# An antibody Fv against the RNA-binding protein KhpA

An arginine set among glycines, in a loop between two helices, is the most distinctive residue of this site on KhpA, an RNA-binding protein from Bacillota. The binder is an antibody Fv. All structures and outcomes here are predictions from models, and none has been checked by experiment.

Target sequence: MNEPVPSGARALLVLLLSNLVDHPDAVRVLEQERSGAVIFRVSVHPEDVGKVVGRGGRIVKAIRNLVRAAASQEGRRAMVEVGSP

Starting design: VH: EVQLVESGGGLVQPGGSLRLSCVASGLTSSIYEMSWVRQAPGKGLEWVSAIIGSGGITYYSDSVKGRFTISRDSSMNTLYLQMDSLRVEDTAVYFCARNPVYEVDGFYDPGDYLAYWGQGTLVTVSS VL: QSVVTQPPSVSAAPGQKVTISCSGGSFDFDEGDVSWYQQLPGTAPKLLIYDNDKRPSGIPDRFSGSKSGTSATLDITGLQTGDEADYYCGTDDYSKDTMVFGGGTKLTVL

A model of the two together, with the target as the first chain:
Amino acid sequence: MNEPVPSGARALLVLLLSNLVDHPDAVRVLEQERSGAVIFRVSVHPEDVGKVVGRGGRIVKAIRNLVRAAASQEGRRAMVEVGSP
Amino acid sequence: EVQLVESGGGLVQPGGSLRLSCVASGLTSSIYEMSWVRQAPGKGLEWVSAIIGSGGITYYSDSVKGRFTISRDSSMNTLYLQMDSLRVEDTAVYFCARNPVYEVDGFYDPGDYLAYWGQGTLVTVSS
Amino acid sequence: QSVVTQPPSVSAAPGQKVTISCSGGSFDFDEGDVSWYQQLPGTAPKLLIYDNDKRPSGIPDRFSGSKSGTSATLDITGLQTGDEADYYCGTDDYSKDTMVFGGGTKLTVL
Repeated sequence: MNEPVPSGARALLVLLLSNLVDHPDAVRVLEQERSGAVIFRVSVHPEDVGKVVGRGGRIVKAIRNLVRAAASQEGRRAMVEVGSP
Repeated sequence: EVQLVESGGGLVQPGGSLRLSCVASGLTSSIYEMSWVRQAPGKGLEWVSAIIGSGGITYYSDSVKGRFTISRDSSMNTLYLQMDSLRVEDTAVYFCARNPVYEVDGFYDPGDYLAYWGQGTLVTVSS
Repeated sequence: QSVVTQPPSVSAAPGQKVTISCSGGSFDFDEGDVSWYQQLPGTAPKLLIYDNDKRPSGIPDRFSGSKSGTSATLDITGLQTGDEADYYCGTDDYSKDTMVFGGGTKLTVL
């Protein structure tokens, strides 16, 4: 009996966000399939946006790199988007 | 087209206060980083302050920390700099600036550089 | 005084090349990307180079950037009199969560 393959990329993303923000109960992660990849669309409390993004996007870029690496180990391409223009 | 227009500069005595405004036209977003950069007459650029999103977190240079407060209005269209306890050394043209947000492979990434600049507003602190 | 060092001035004749250096000494300069800004007399700064070596749309390819370790350079070839301006490098200081500009370089085209 093969155990199911756990979804580590989403769990990692939720863990990272929940530890960065002051309002973890407001964290929402929606999944969207796009062109053979999964996009995690993140929303957080408005006061927490800067905590997730960081100066020059430094923090959100690090989050993307970690989540991309975790998804790759599962054979998936993943993208993380925090807000949109 | 992104346009940034500063206002609120003027002449003020040391110890006084001023509030600068920067009105952004074009698209705004909660992930945009906006900054104030100043330039004393005949001198180089000095980064002053930045804000990301609605202002849950703000950043300041050591030279202004505790005296200046950056904020945005709820519409995200207007950036403010409240300047208190002004000193002669604060005399400068104050520029409003914004980092870009650009699309790469379906991502919207903030840049770490100042792509858009206003024309500046002059603050003179003099007795 | 900026912890990011640029030469105070450079000059060359029209058609020649200049190189403007930008170095961060001992702070974590090698961790951040470098951007370059042109400030023509009496105007606001304008972005020339981002992410060390990339040009925004509208910037001619005679402007180029590079970064190696603790230093970055801006090269301007085919100098024109309209290139006479002040040039600034900028980068983030991650230890302080601030942005830092170099002291600036005045380019004179003789």

Numbering is sequential along each chain, without an antibody numbering scheme. Binder residues are labelled heavy-chain or light-chain, and unlabelled residues belong to the target. Each mutant is compared with the parent, the best design up to that point.

## The loop around Arg55

At the start, Arg55 forms salt bridges with heavy-chain Glu33 and light-chain Asp92, while the heavy-chain CDRs cover the neighbouring glycines and reach Lys61 and Arg64.

Heavy-chain Tyr32Thr/Asp112Phe with light-chain Met99Ile makes predicted binding much weaker. In the parent these positions lie against Pro85, against Gly56 and just within reach of Arg55, respectively. The mutant has no reliable pose. A phenyl ring may crowd the loop at Gly56, but the three effects cannot be separated.

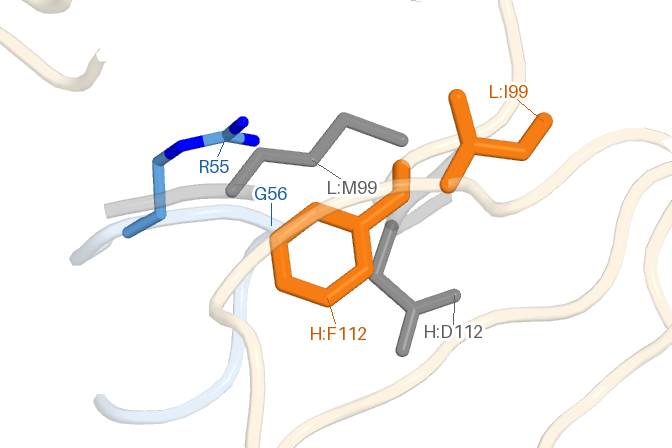
Heavy-chain Asp112Phe and light-chain Met99Ile near Arg55 and Gly56, with old side chains in gray, new ones in orange and target residues in blue. Only one of the repeated predictions is pictured each time, with dashes for its possible hydrogen bonds; the text follows the consensus of the predictions, so the two can differ.

Heavy-chain Asp112Ser with light-chain Asp97Gln is inferior by the score, and its placement is uncertain. One aspartate rests on Gly56 in the parent; the other hydrogen-bonds to Arg55 through its backbone and forms a salt bridge with Arg58. Removing two negative charges beside an arginine-rich loop plausibly costs attraction.

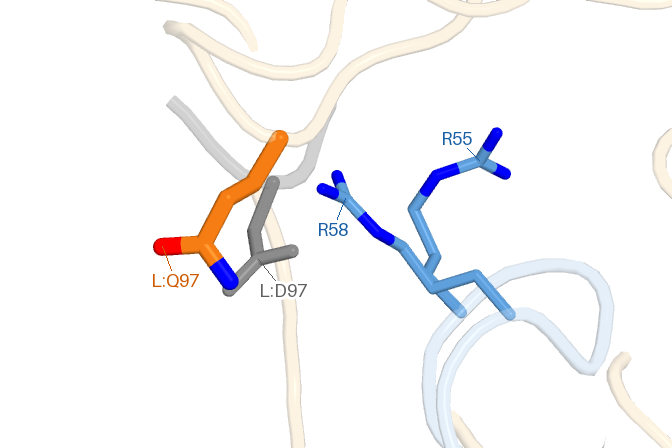
Light-chain Asp97Gln beside Arg55 and Arg58.

Heavy-chain Gly53Lys/Ile57Leu with light-chain Asp97Glu leaves predicted binding about the same, and the parent stays. The glutamate preserves the Arg58 salt bridge and the backbone bond to Arg55. The leucine touches Lys51 as well as Gly50, and the lysine finds no lasting partner. The pose shifts, trading some contacts for others.

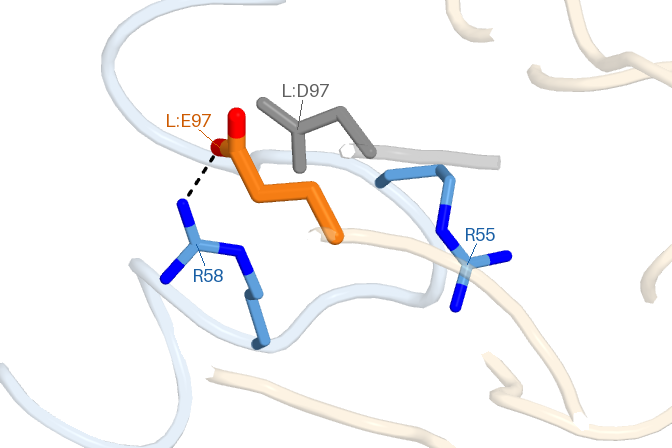
Light-chain Asp97Glu with Arg55 and Arg58.

Heavy-chain Ile52Leu with light-chain Asp92Glu is expected to reduce affinity sharply. The isoleucine covers Gly50 and Gly54, and the aspartate pairs with Arg55. Although both substitutions are conservative, no dependable pose emerges, suggesting that branching or reach matters at one or both positions.

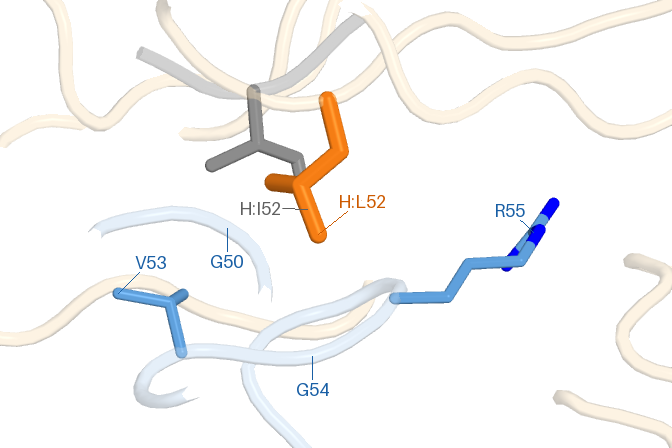
Heavy-chain Ile52Leu next to Gly50, Val53, Gly54 and Arg55.

Predicted binding is far weaker for heavy-chain Glu33Gln/Asp109Glu/Gly111Ser with light-chain Tyr94Leu, which the model cannot place with confidence. Glutamine cannot reproduce the salt bridge from heavy-chain Glu33 to Arg55, a likely cost. The other substitutions alter the acid paired with Arg64, a glycine grazing Gly56 and Lys61, and the ring against Arg58.

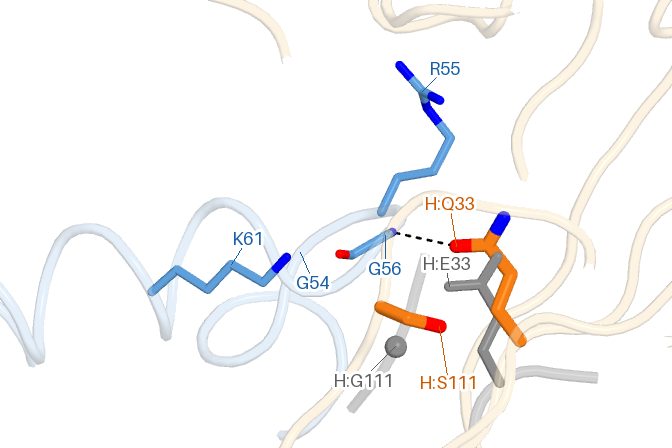
Heavy-chain Glu33Gln/Gly111Ser near Gly54, Arg55, Gly56 and Lys61.

## The valine patch and the neighbouring strand

Heavy-chain Ile31Phe/Ile57Thr is superior by the score and becomes the parent. The isoleucine at heavy-chain position 31 only brushes Val49, Val53 and Val82, whereas phenylalanine packs against the latter two. The larger ring probably fills this hydrophobic patch better, though it is not tested alone. The threonine keeps the Gly50 contact, and heavy-chain Asp109 gains a salt bridge with Lys61.

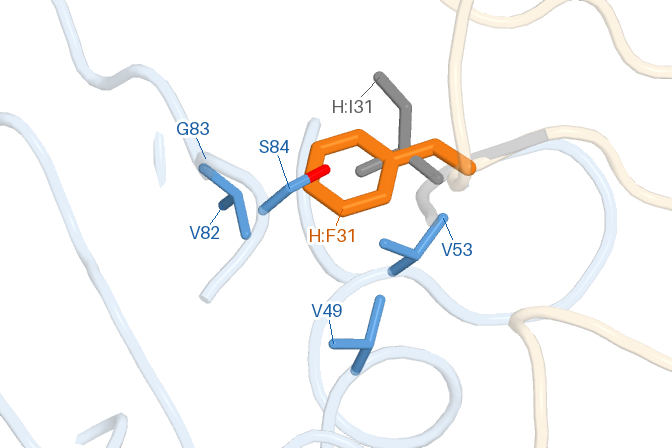
Heavy-chain Ile31Phe among Val49, Val53, Val82, Gly83 and Ser84.

Heavy-chain Glu33Asp/Ala50Thr/Thr57Val/Tyr108Trp is far inferior by the score, with no trustworthy pose. Aspartate may be too short both to pair with Arg55 and to bond to the Gly56 backbone, as the glutamate does. The other changes add bulk near Arg55, remove a hydroxyl beside Gly50 and enlarge a residue whose backbone bonds to Arg64.

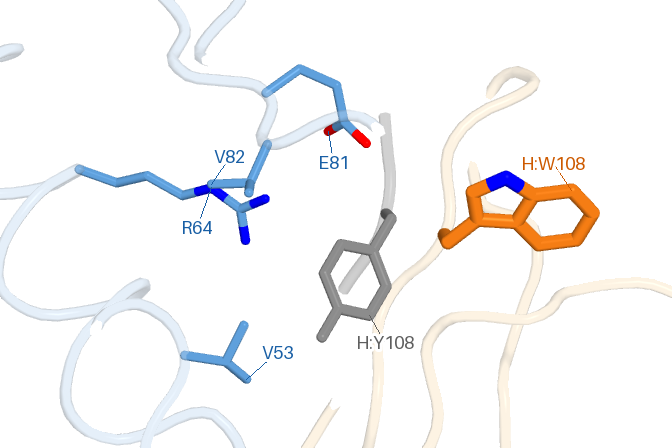
Heavy-chain Tyr108Trp, laid onto the parent's pose, with Val53, Arg64, Glu81 and Val82.

Predicted binding is stronger with heavy-chain Ser30Asp/Ser54Arg/Phe107Tyr/Gly111Ser, and all four are carried forward. The tyrosine lies against Arg64 and Glu81, where the phenylalanine touched Met79; its hydroxyl may suit those charged neighbours. The new aspartate and arginine make no persistent contact here, and the new serine only skims Gly56 and Lys61. Light-chain Asp97 loses its backbone bond to Arg55.

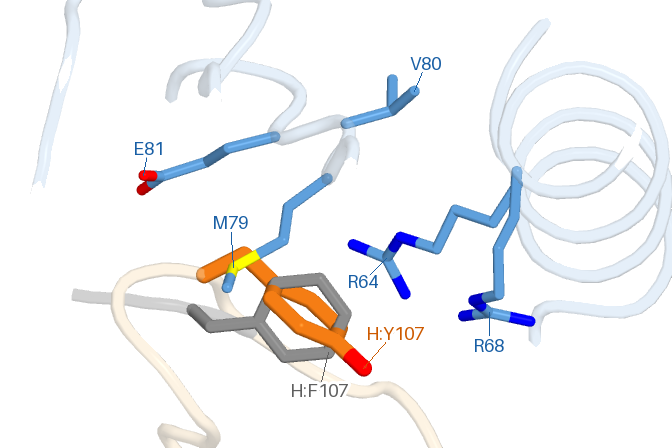
Heavy-chain Phe107Tyr near Arg64, Arg68, Met79, Val80 and Glu81.

## The helix-to-loop turn, Gly50 to Gly57

Heavy-chain Ile52Val/Pro110Val with light-chain Tyr94Leu is expected to reduce affinity greatly. At heavy-chain position 52, valine keeps Gly50 and Arg55 but loses Val53 and Gly54. Replacing the proline gives up packing on Gly57 and Val60 and a backbone bond to Lys61, leaving a contact with Val53. The leucine still meets Arg58. Losing proline's rigidity could loosen CDR-H3.

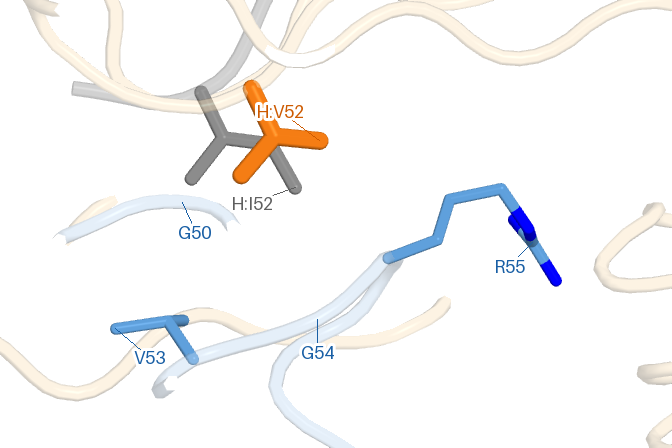
Heavy-chain Ile52Val against Gly50, Val53, Gly54 and Arg55.

With heavy-chain Tyr32Trp/Glu33Lys and light-chain Asp92Ile, predicted binding is much weaker and the pose is unresolved. The tyrosine has no regular contact in this parent, but both acids pair with Arg55. Making one positive and the other nonpolar probably turns a welcoming pocket into a repulsive one.

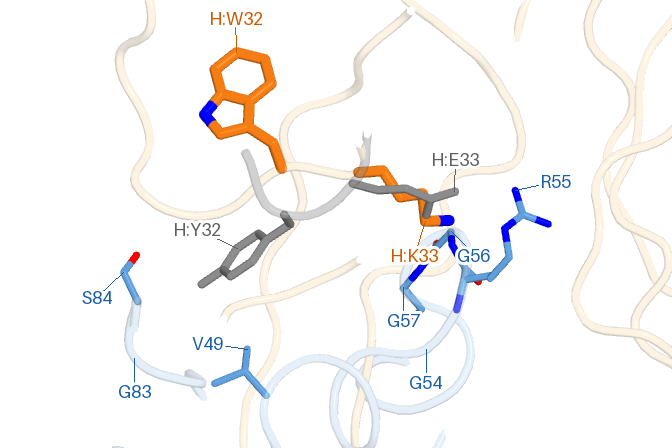
Heavy-chain Glu33Lys/Tyr32Trp, laid onto the parent's pose, with Val49, Arg55, Gly56 and Ser84.

Heavy-chain Ile52Val/Pro100Tyr with light-chain Gly32Thr is expected to enhance affinity, and becomes the parent. The valine touches Gly50 and Val53, giving up Gly54 and Arg55, while neither of the other new residues contacts the target steadily. Elsewhere, heavy-chain Arg54 reaches Glu47, heavy-chain Tyr59 bonds to the Arg55 backbone, and heavy-chain Tyr108 forms a backbone-to-backbone bond with Val82. Heavy-chain Pro110 leaves Gly57 and Val60, and heavy-chain Tyr107 leaves Arg64.

The smaller side chain may let the surfaces settle differently, although indirect effects of the other two substitutions are possible. The earlier loss with this valine therefore probably reflects its companions.

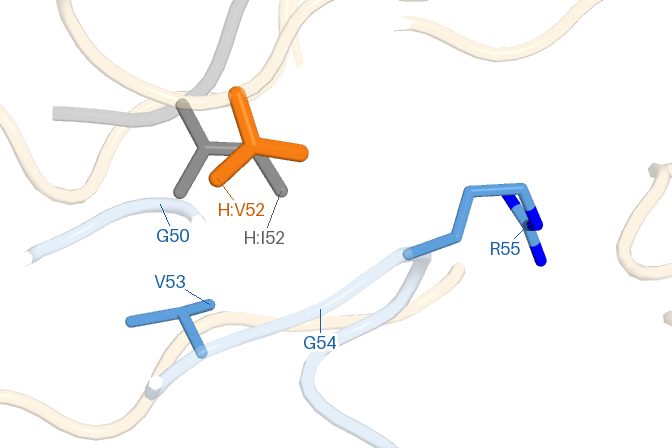
Heavy-chain Ile52Val with Gly50, Val53, Gly54 and Arg55.

Heavy-chain Asp30Met/Phe31Arg/Val52Ile with light-chain Tyr94Arg weakens predicted binding. The methionine loses the contact that the aspartate now makes with Val49. The heavy-chain arginine abandons the valine patch for Pro85, and the light-chain arginine puts a like charge beside Arg58. The isoleucine regains Gly54 and Arg55 but loses Val53. Lost hydrophobic packing and charge repulsion are both plausible causes.

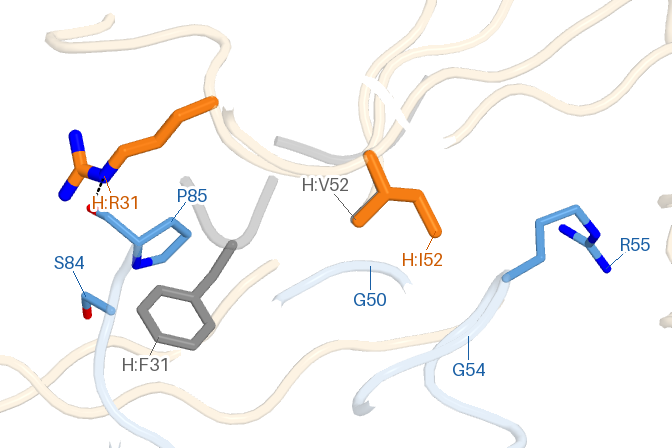
Heavy-chain Phe31Arg/Val52Ile near Gly50, Gly54, Arg55, Ser84 and Pro85, with the parent laid onto the mutant's pose.

Reverting two positions, heavy-chain Val52Ile/Tyr107Phe, is inferior by the score. The isoleucine adds Gly54 to its contacts, and the phenylalanine still rests on Glu81. However, heavy-chain Arg54 leaves Glu47, and heavy-chain Thr57 and Tyr59 lose their hydrogen bonds to the Lys51 and Arg55 backbones. The preceding mutant loses these same contacts, hinting that isoleucine displaces CDR-H2.

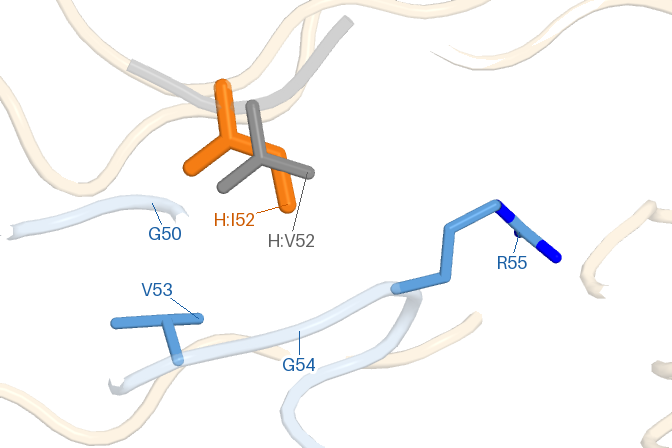
Heavy-chain Val52Ile beside Gly50, Val53, Gly54 and Arg55.

## The flanks: Glu47, Arg58 and Arg64

Predicted binding is weaker for heavy-chain Gly55Tyr with light-chain Tyr94Ile. The glycine hardly reaches Glu47 and Lys51; the new tyrosine packs against Pro46 and Glu47, but heavy-chain Arg54 loses both, so the contact is merely exchanged. The isoleucine touches Arg58 without the parent's backbone hydrogen bond, and a new salt bridge from light-chain Asp92 to Arg58 evidently does not compensate.

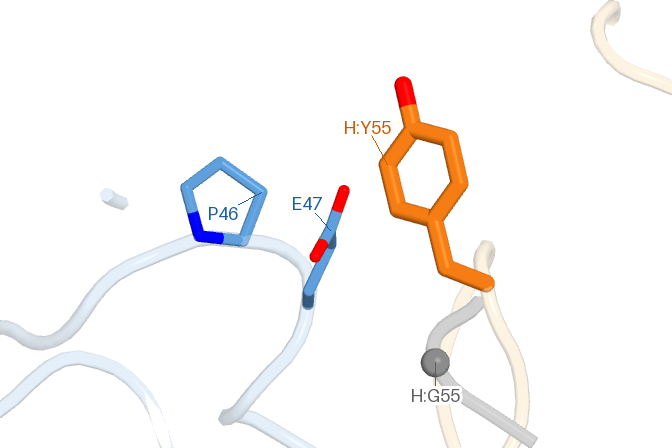
Heavy-chain Gly55Tyr at Pro46 and Glu47.

Heavy-chain Asp109Glu/Pro110Val should, by the prediction, reduce affinity substantially. The longer acid loses the Arg64 salt bridge and only grazes Lys61. The valine loses the proline's packing on Val53 and scarcely meets Gly56 and Gly57. This stretch of CDR-H3 appears to depend on precise geometry as well as charge.

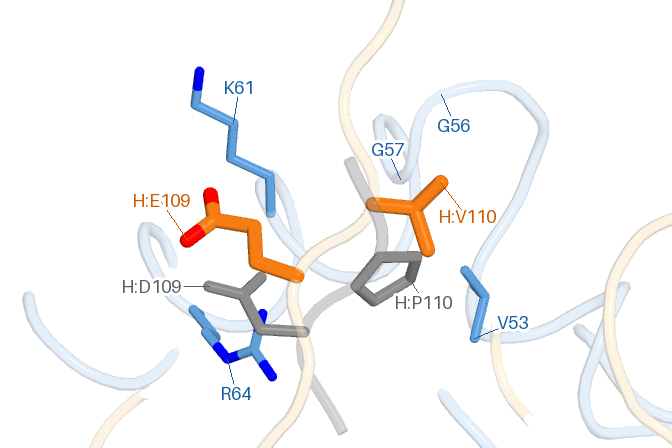
Heavy-chain Pro110Val/Asp109Glu with Val53, Gly56, Gly57, Lys61 and Arg64.

## The rim around Arg55 and Gly56

Heavy-chain Tyr59Ile/Ser111Tyr/Asp112Ala with light-chain Tyr94Phe ranks far below the parent by the score. The isoleucine still touches Arg55 but has no hydroxyl to bond to its backbone. The new tyrosine gains little contact, the alanine meets Gly56 without a charge, and the phenylalanine keeps packing on Arg58 but loses the backbone bond. Lost polar interactions may outweigh the contacts that light-chain Asp97 regains with Arg55 and Arg58.

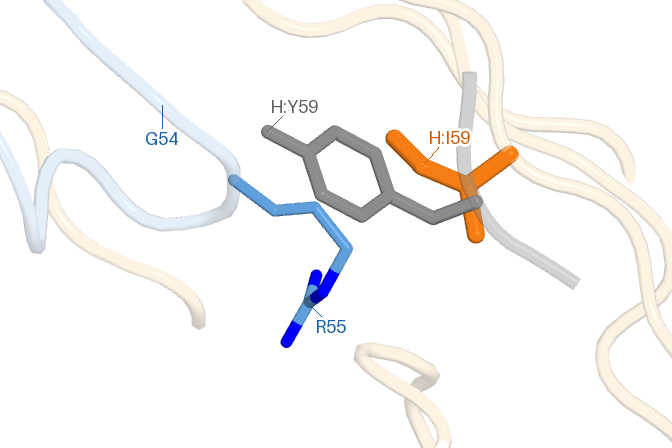
Heavy-chain Tyr59Ile next to Gly54 and Arg55.

Predicted binding is much weaker with heavy-chain Glu33Gln/Thr57Glu/Tyr59Asp/Pro110Asn, and no convincing pose is found. The replaced residues supply the salt bridge to Arg55, hydrogen bonds to the Gly56, Lys51 and Arg55 backbones, and packing on Val53. Acids added elsewhere apparently cannot make up for these specific interactions.

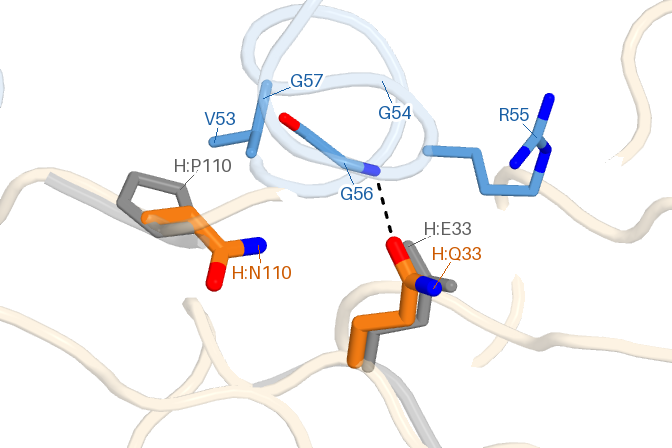
Heavy-chain Glu33Gln/Pro110Asn near Val53, Gly54, Arg55, Gly56 and Gly57.

## The whole interface

The best design carries heavy-chain Ser30Asp/Ile31Phe/Ile52Val/Ser54Arg/Ile57Thr/Pro100Tyr/Phe107Tyr/Gly111Ser and light-chain Gly32Thr. Its predicted binding is far stronger than that of the starting design, and its interface is modelled with confidence.

Final design: VH: EVQLVESGGGLVQPGGSLRLSCVASGLTSDFYEMSWVRQAPGKGLEWVSAIVGRGGTTYYSDSVKGRFTISRDSSMNTLYLQMDSLRVEDTAVYFCARNYVYEVDGYYDPSDYLAYWGQGTLVTVSS VL: QSVVTQPPSVSAAPGQKVTISCSGGSFDFDETDVSWYQQLPGTAPKLLIYDNDKRPSGIPDRFSGSKSGTSATLDITGLQTGDEADYYCGTDDYSKDTMVFGGGTKLTVL

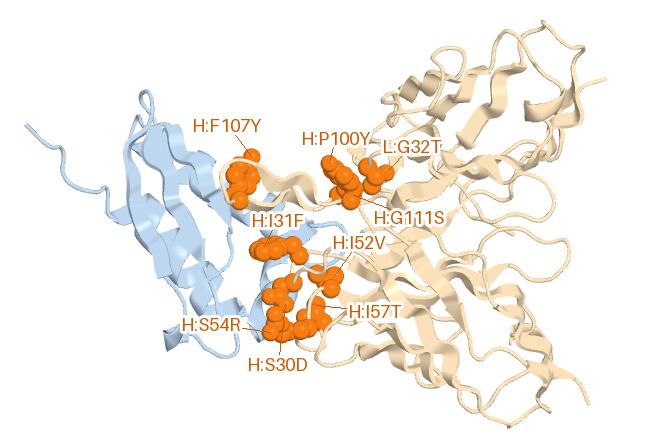
The final complex, with the target in pale blue, the binder in pale orange and side chains that differ from the start as orange spheres.

Since every mutant combines substitutions, the preferences at single positions are inferences. The predictions favor holding Arg55 between heavy-chain Glu33 and light-chain Asp92, with heavy-chain Tyr59 bonding to its backbone and heavy-chain Asp112 against Gly56. They favor an aromatic ring, heavy-chain Phe31, on the patch formed by Val49, Val53 and Val82. Along Gly50 and Lys51, they favor the compact heavy-chain Val52 and Thr57, with heavy-chain Arg54 reaching Pro46 and Glu47.

In CDR-H3, the favored arrangement is heavy-chain Tyr107 on Glu81, the heavy-chain Tyr108 backbone bonded to Arg64 and Val82, the short acid heavy-chain Asp109 at Arg64, and heavy-chain Pro110 on Val53. Light-chain Tyr94 is the preferred partner for Arg58.

The models argue against neutralizing or resizing the acids that pair with Arg55 and Arg64, placing positive charge beside Arg55 or Arg58, replacing heavy-chain Pro110, and crowding the glycine-rich loop with bulky side chains.